Engineer: The target is a TF-B3 domain-containing protein from Acer.

Target sequence: MAVIFSKHLRRTDINSSKLVVPTGALRRHFRLILGGRHSMDLPVMDWVGGLWNFRLWTRPNGPYEKPVFTVDWAPFVKEKGLREGDELIFSVNQDGDGGFQYKILVQRRPHSFTLCGEPIVTDVNEMAPYIVPNHPYELNLFS

Starting minibinder: SARERMREFDRQSLRDRRRFKREFFANGGTQAEYERAYDDWKETKPDPEGDRLEAEEEAEEAAAA

Analyst: All structures and binding effects here are predicted, not measured, and may be mistaken.

Engineer: Would you expect F to Y at binder position 9 to destabilise the complex?

Analyst: No, predicted stability stays about the same. F9, in helix 1, rests against target R59. Tyrosine adds only a hydroxyl, but the variant's placement is uncertain. The starting design remains the template.

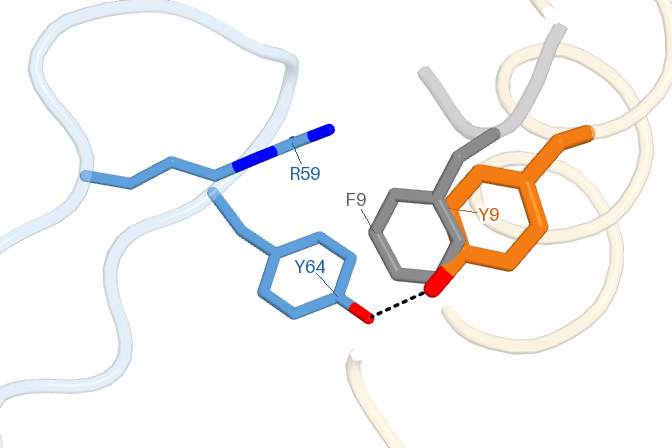
F to Y at position 9, with the old side chain gray, the new orange, and target R59 and Y64 blue. Throughout, dashed lines are the polar contacts of just the one model drawn; the text follows the consensus of the predictions, so the two can differ.

Engineer: Does the variant with D to Y at position 51 lose affinity?

Analyst: Yes, predicted affinity drops. D51, in helix 3, lies against target K18. A bulky neutral ring may suit that lysine less than a small acid does, though the variant cannot be placed reliably.

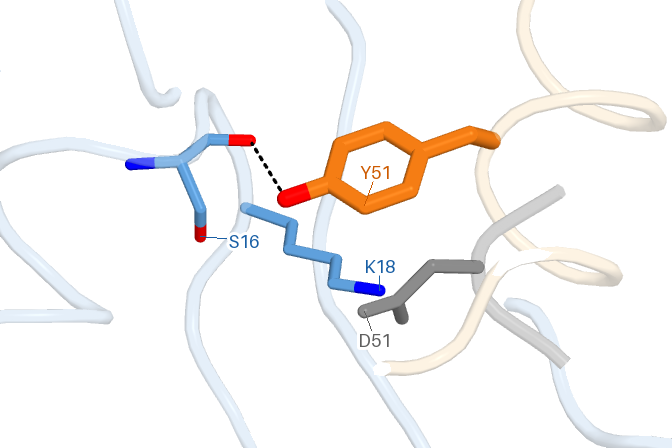
D to Y at position 51, with target S16 and K18.

Engineer: Is E to L at position 49 likely to harm binding?

Analyst: No, it is predicted to be neutral. Either side chain only grazes target R59. Binder E54 loses contact with target T70, and binder K42 its backbone hydrogen bond to target Y64, at no evident cost. The template stays.

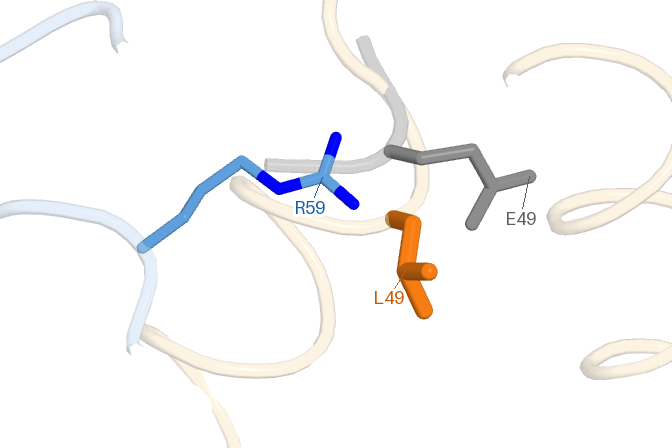
E to L at position 49, with target R59.

Engineer: Tell me plainly whether K to I at position 42 helps or harms binding.

Analyst: It is predicted to help, and I42 enters the template. In helix 2, K42 lies against target T23, Y64 and E65, whereas isoleucine packs against Y64 and K66. Binder Y38 gains contact with target T23 and a hydrogen bond to target E65's backbone, while binder S13 reaches target P63. A closer fit around this target loop may explain the gain.

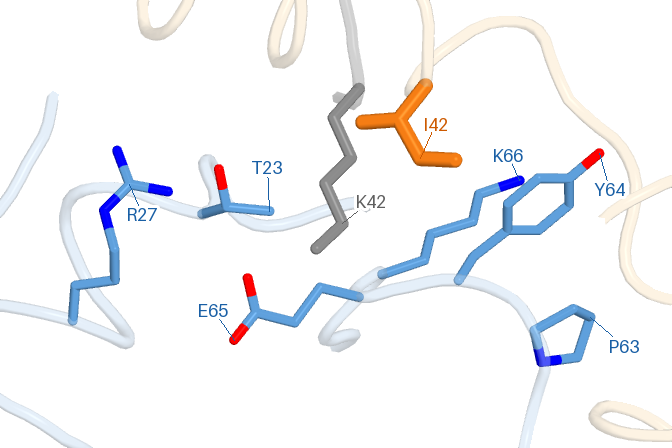
K to I at position 42, with target T23, Y64, E65 and K66.

Engineer: Any binding penalty from M to L at position 6, D to P at position 47 and E to G at position 57?

Analyst: Yes, a large predicted penalty, with no dependable binding arrangement. Binder M6 only brushes target R59, but binder D47 forms a salt bridge with it, and binder E57 hydrogen-bonds to target H38 and W57. Proline and glycine cannot supply those interactions, and glycine may loosen helix 3. The individual effects cannot be separated.

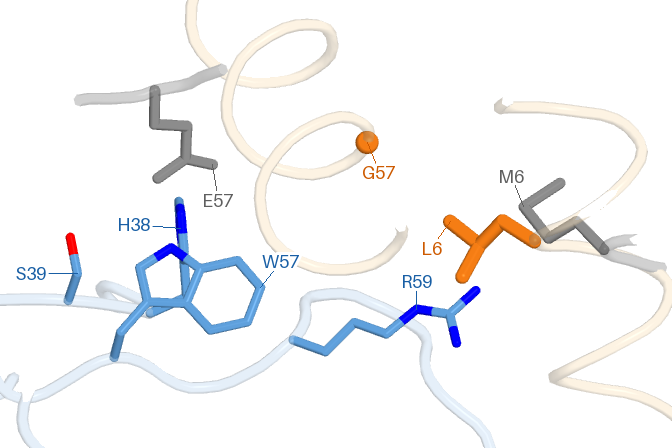
E to G at position 57 and M to L at position 6, overlaid on the earlier pose, with target H38, W57 and R59.

Engineer: Would you expect Y to R at position 38, K to M at position 45 and E to Q at position 61 to destabilise the complex?

Analyst: Yes, it is predicted to be less stable. Binder R38 gives up tyrosine's contacts with target T23 and E65 and puts positive charge near target R27. M45 still touches target Y64 but lacks the backbone hydrogen bond to target K66, and Q61 loses the salt bridge to target R55. Any of these could contribute.

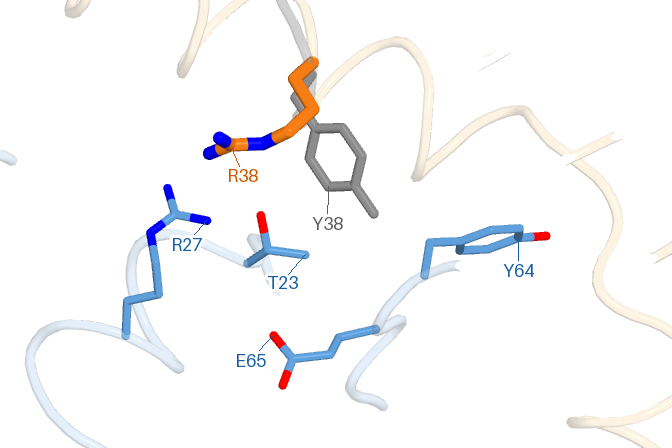
Y to R at position 38, with target T23, R27 and E65.

Engineer: Does the variant with L to E at position 14, I to M at position 42 and P to Y at position 46 lose affinity?

Analyst: Yes, predicted affinity falls sharply, and its position on the target is unclear. Binder L14 and P46 hardly reach the target, while I42 sits against target Y64 and K66. Disturbing that packing or losing proline's rigidity in the binder loop might matter, but neither is isolated.

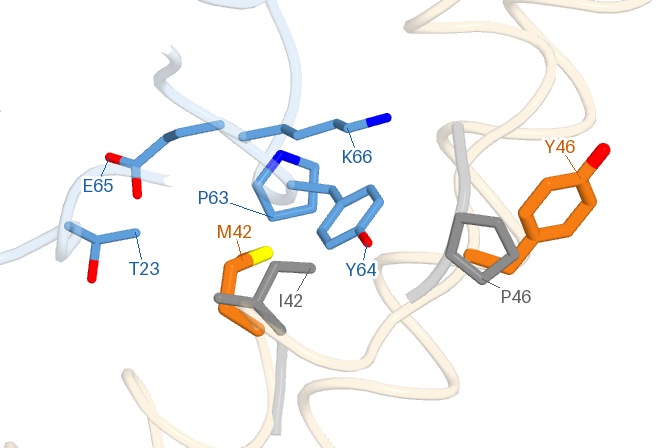
I to M at position 42 and P to Y at position 46, with target Y64 and K66.

Engineer: Is E to H at position 61 likely to be harmful?

Analyst: No, the predicted effect is neutral, and E61 stays. Its salt bridge with target R55 gives way to a hydrogen bond and packing against the same arginine, apparently an even trade.

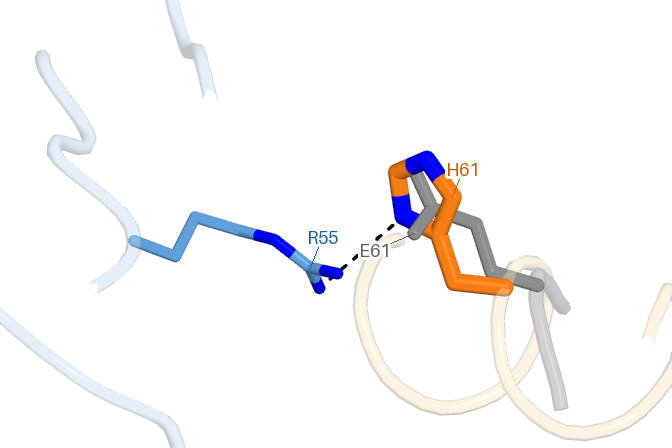
E to H at position 61, with target R55.

Engineer: Tell me plainly whether E to K at position 54 helps or harms.

Analyst: Neither, really, in the predictions, so E54 stays. Lysine replaces a salt bridge to target K18 with a nearby like charge, yet keeps packing against target W57 and T70 and adds V68. Binder L53 also reaches target P60. The added contacts may offset the repulsion.

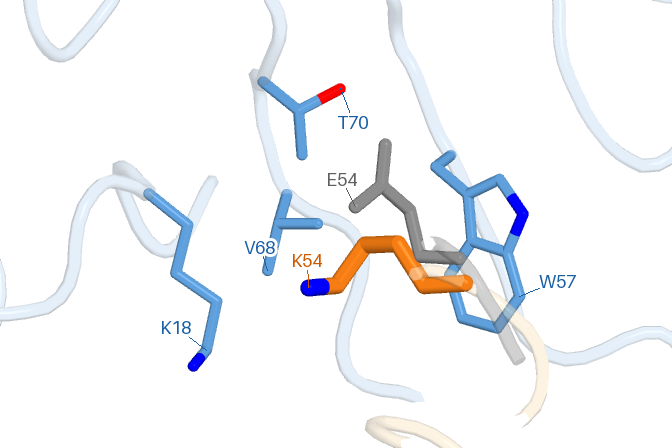
E to K at position 54, with target K18, W57, V68 and T70.

Engineer: Any binding penalty from I to E at position 42?

Analyst: None predicted, and no bonus either, so I42 stays. Glutamate still packs against target Y64 and K66 and hydrogen-bonds to the target backbone at E65 and K66, while binder Y38 loses its bond to E65. This position apparently need not be hydrophobic.

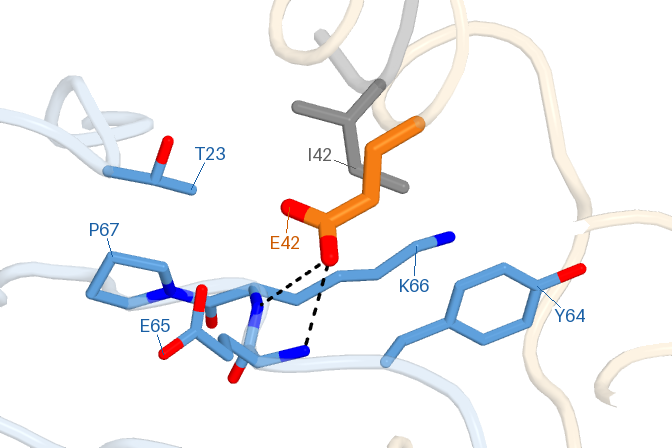
I to E at position 42, with target Y64, E65 and K66.

Engineer: Would you expect E to Q at position 35, I to V at position 42 and D to Q at position 51 to destabilise the complex?

Analyst: Yes, the predicted destabilisation is large, and no trustworthy pose emerges. In this template, E35 and D51 only skim target R27 and K18, respectively. Removing two acids near basic residues while shortening I42 could weaken both attraction and packing, but the cause is unresolved.

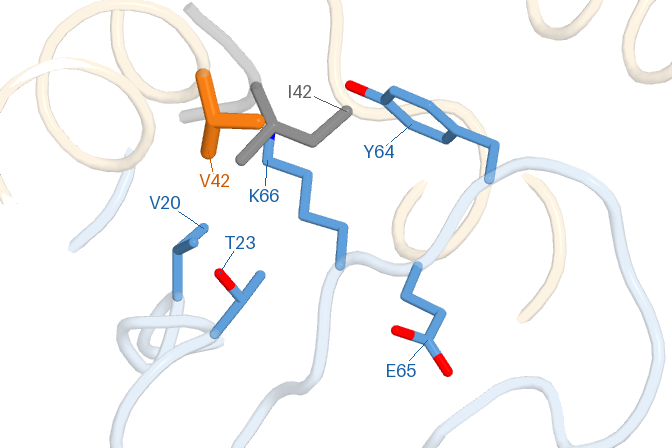
I to V at position 42, with target T23, Y64 and K66.

Engineer: Does the variant with E to V at position 58 lose affinity?

Analyst: No, predicted affinity is preserved, and the template is unchanged. Binder E58 hydrogen-bonds to target T70, whereas valine makes no lasting contact, so that bond seems dispensable.

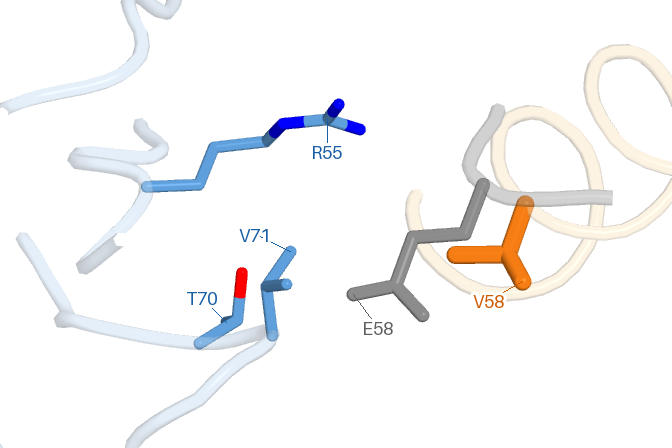
E to V at position 58, with target R55, T70 and V71.

Engineer: Is S to F at position 13 likely to harm binding?

Analyst: No, a large benefit is predicted, and F13 joins the template. Both residues touch target P63 and Y64 from helix 1. Phenylalanine gives up serine's hydrogen bond to Y64, but its broad nonpolar face probably covers those two rings better. Binder M6 gains packing against target R59, and binder F9 against target Y64, although some packing elsewhere is lost.

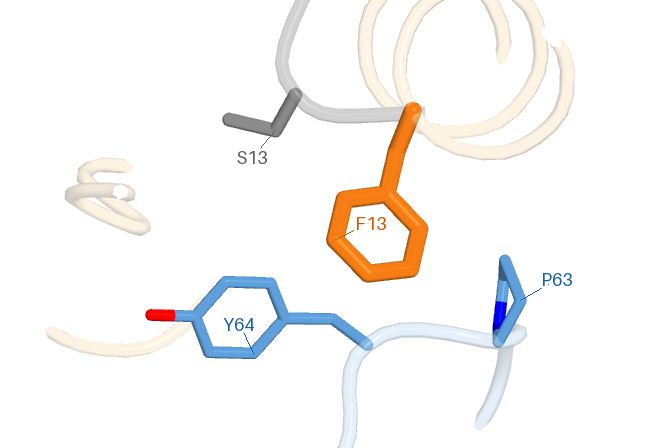
S to F at position 13, with target P63 and Y64.

Engineer: Tell me plainly whether F to I at position 13 helps or harms.

Analyst: It greatly harms predicted binding, so F13 stays. Isoleucine touches target Y64 but misses P63, and the packing gained by binder M6 and F9 disappears. Hydrophobicity alone seems insufficient; the ring's reach and flat shape probably matter.

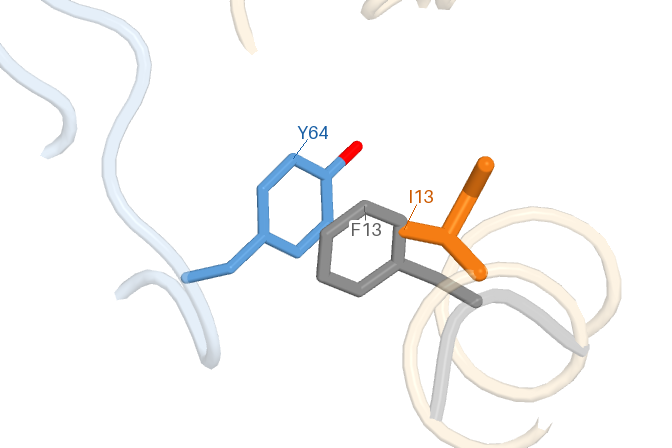
F to I at position 13, with the old binder overlaid on the new pose beside target Y64.

Engineer: Any binding penalty from A to E at position 32 and E to H at position 61?

Analyst: None; it's a predicted bonus, and both carry forward. Position 32 makes no persistent target contact either way. H61 trades the salt bridge with target R55 for packing, and binder E57 regains packing against target W57. Since H61 alone is neutral on an earlier template, these contacts do not clearly explain the gain.

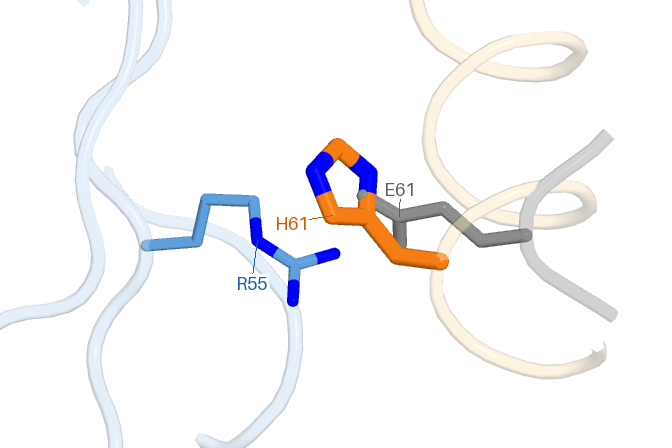
E to H at position 61, with target R55.

Engineer: Would you expect E to V at position 35, E to I at position 43 and D to N at position 47 to destabilise the complex?

Analyst: No, it is predicted to be stabilised, and all three enter the template. V35 loses salt bridges to target R27 and R28. I43 keeps packing against target R10, but loses the salt bridge to it and a hydrogen bond to target T12; it also removes a like charge near target D13. N47 swaps the salt bridge to target R59 for a hydrogen bond. Less repulsion and new packing of binder Y38 against target E65 may contribute, but no substitution earns sole credit.

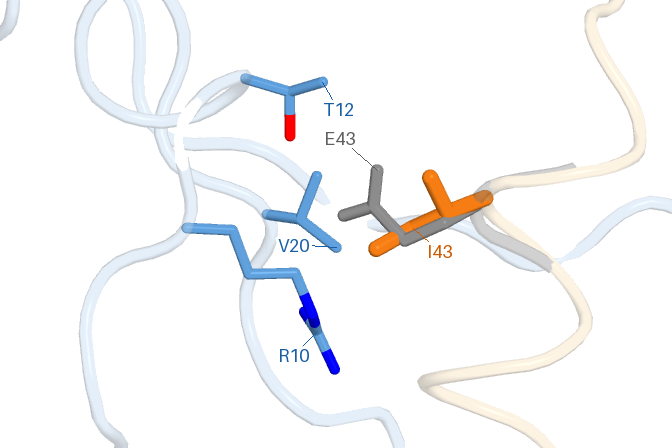
E to I at position 43, with target R10, T12 and V20.

Engineer: Does the variant with I to Q at position 42 lose affinity?

Analyst: Yes, the predicted loss is large. Glutamine keeps contact with target Y64 but not K66, and the binder shifts. Binder Y38 lets go of target E65, and binder R17 loses its hydrogen bond to target P63's backbone. Because glutamate is tolerated on an earlier template, poor fit is a likelier explanation than polarity alone.

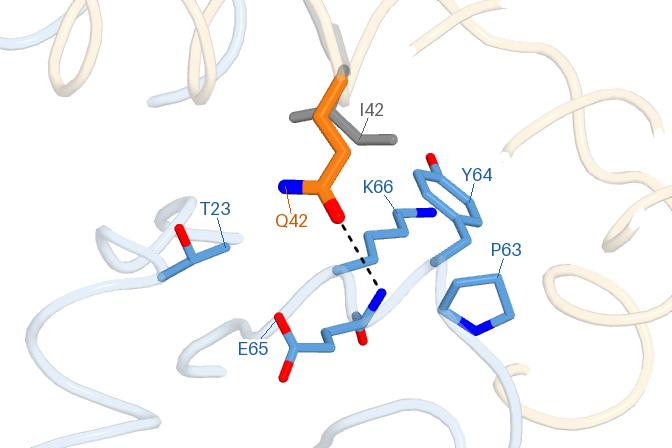
I to Q at position 42, with target P63, Y64, E65 and K66.

Engineer: Are V to L at position 35 and E to W at position 54 likely to be harmful together?

Analyst: Yes, predicted binding worsens. Position 35 remains at the fringe, near target R27. W54 packs against target K18, W57 and T70, but the salt bridges from binder positions 54 and 51 to K18 both vanish, as does binder N47's hydrogen bond to target R59. New bonds to target R55 apparently fail to compensate.

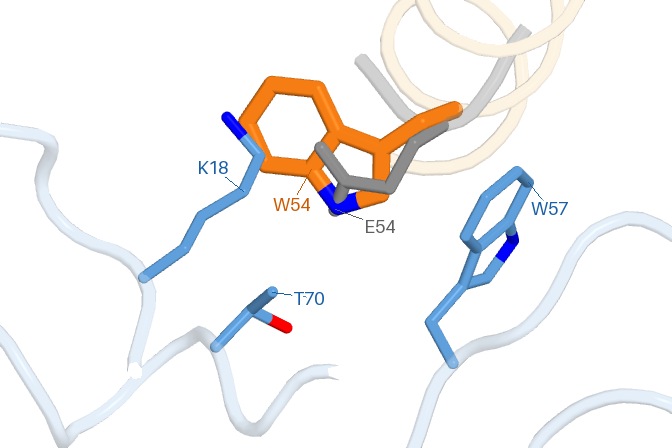
E to W at position 54, with target K18, W57 and T70.

Engineer: Which design comes out best?

Analyst: The template carrying F13, E32, V35, I42, I43, N47 and H61, predicted to bind far better than the start, with a confidently modelled interface.

Final sequence: SARERMREFDRQFLRDRRRFKREFFANGGTQEEYVRAYDDWIITKPNPEGDRLEAEEEAEHAAAA

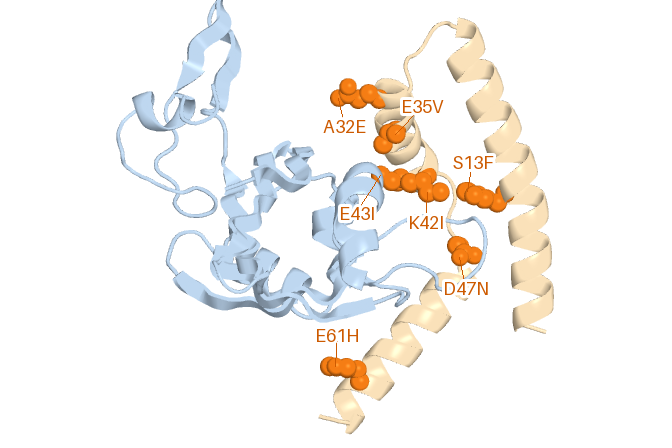
The final complex, with the target pale blue, the binder pale orange and side chains that differ from the start as orange spheres.

Engineer: What does this target want from a binder?

Analyst: The predictions favor a close fit around the target loop from P63 to K66. That means an aromatic ring at binder position 13 against target P63 and Y64, and a side chain at 42, such as isoleucine, that packs against both Y64 and K66. Binder R17 and Y38 hydrogen-bond to that loop's backbone.

Around this patch, the favored design pairs binder acids with target bases: D10 with R59, D40 with R10, and D51 and E54 with K18. Binder N47 hydrogen-bonds to target R59, and binder E57 to target H38 and W57. Salt bridges appear negotiable at binder positions 35, 43, 47, 54 and 61.

The predictions argue against isoleucine at 13, glutamine at 42 and tyrosine at 51. Arginine at 38, proline at 47, tryptophan at 54 and glycine at 57 also look risky, though each appears only alongside other substitutions.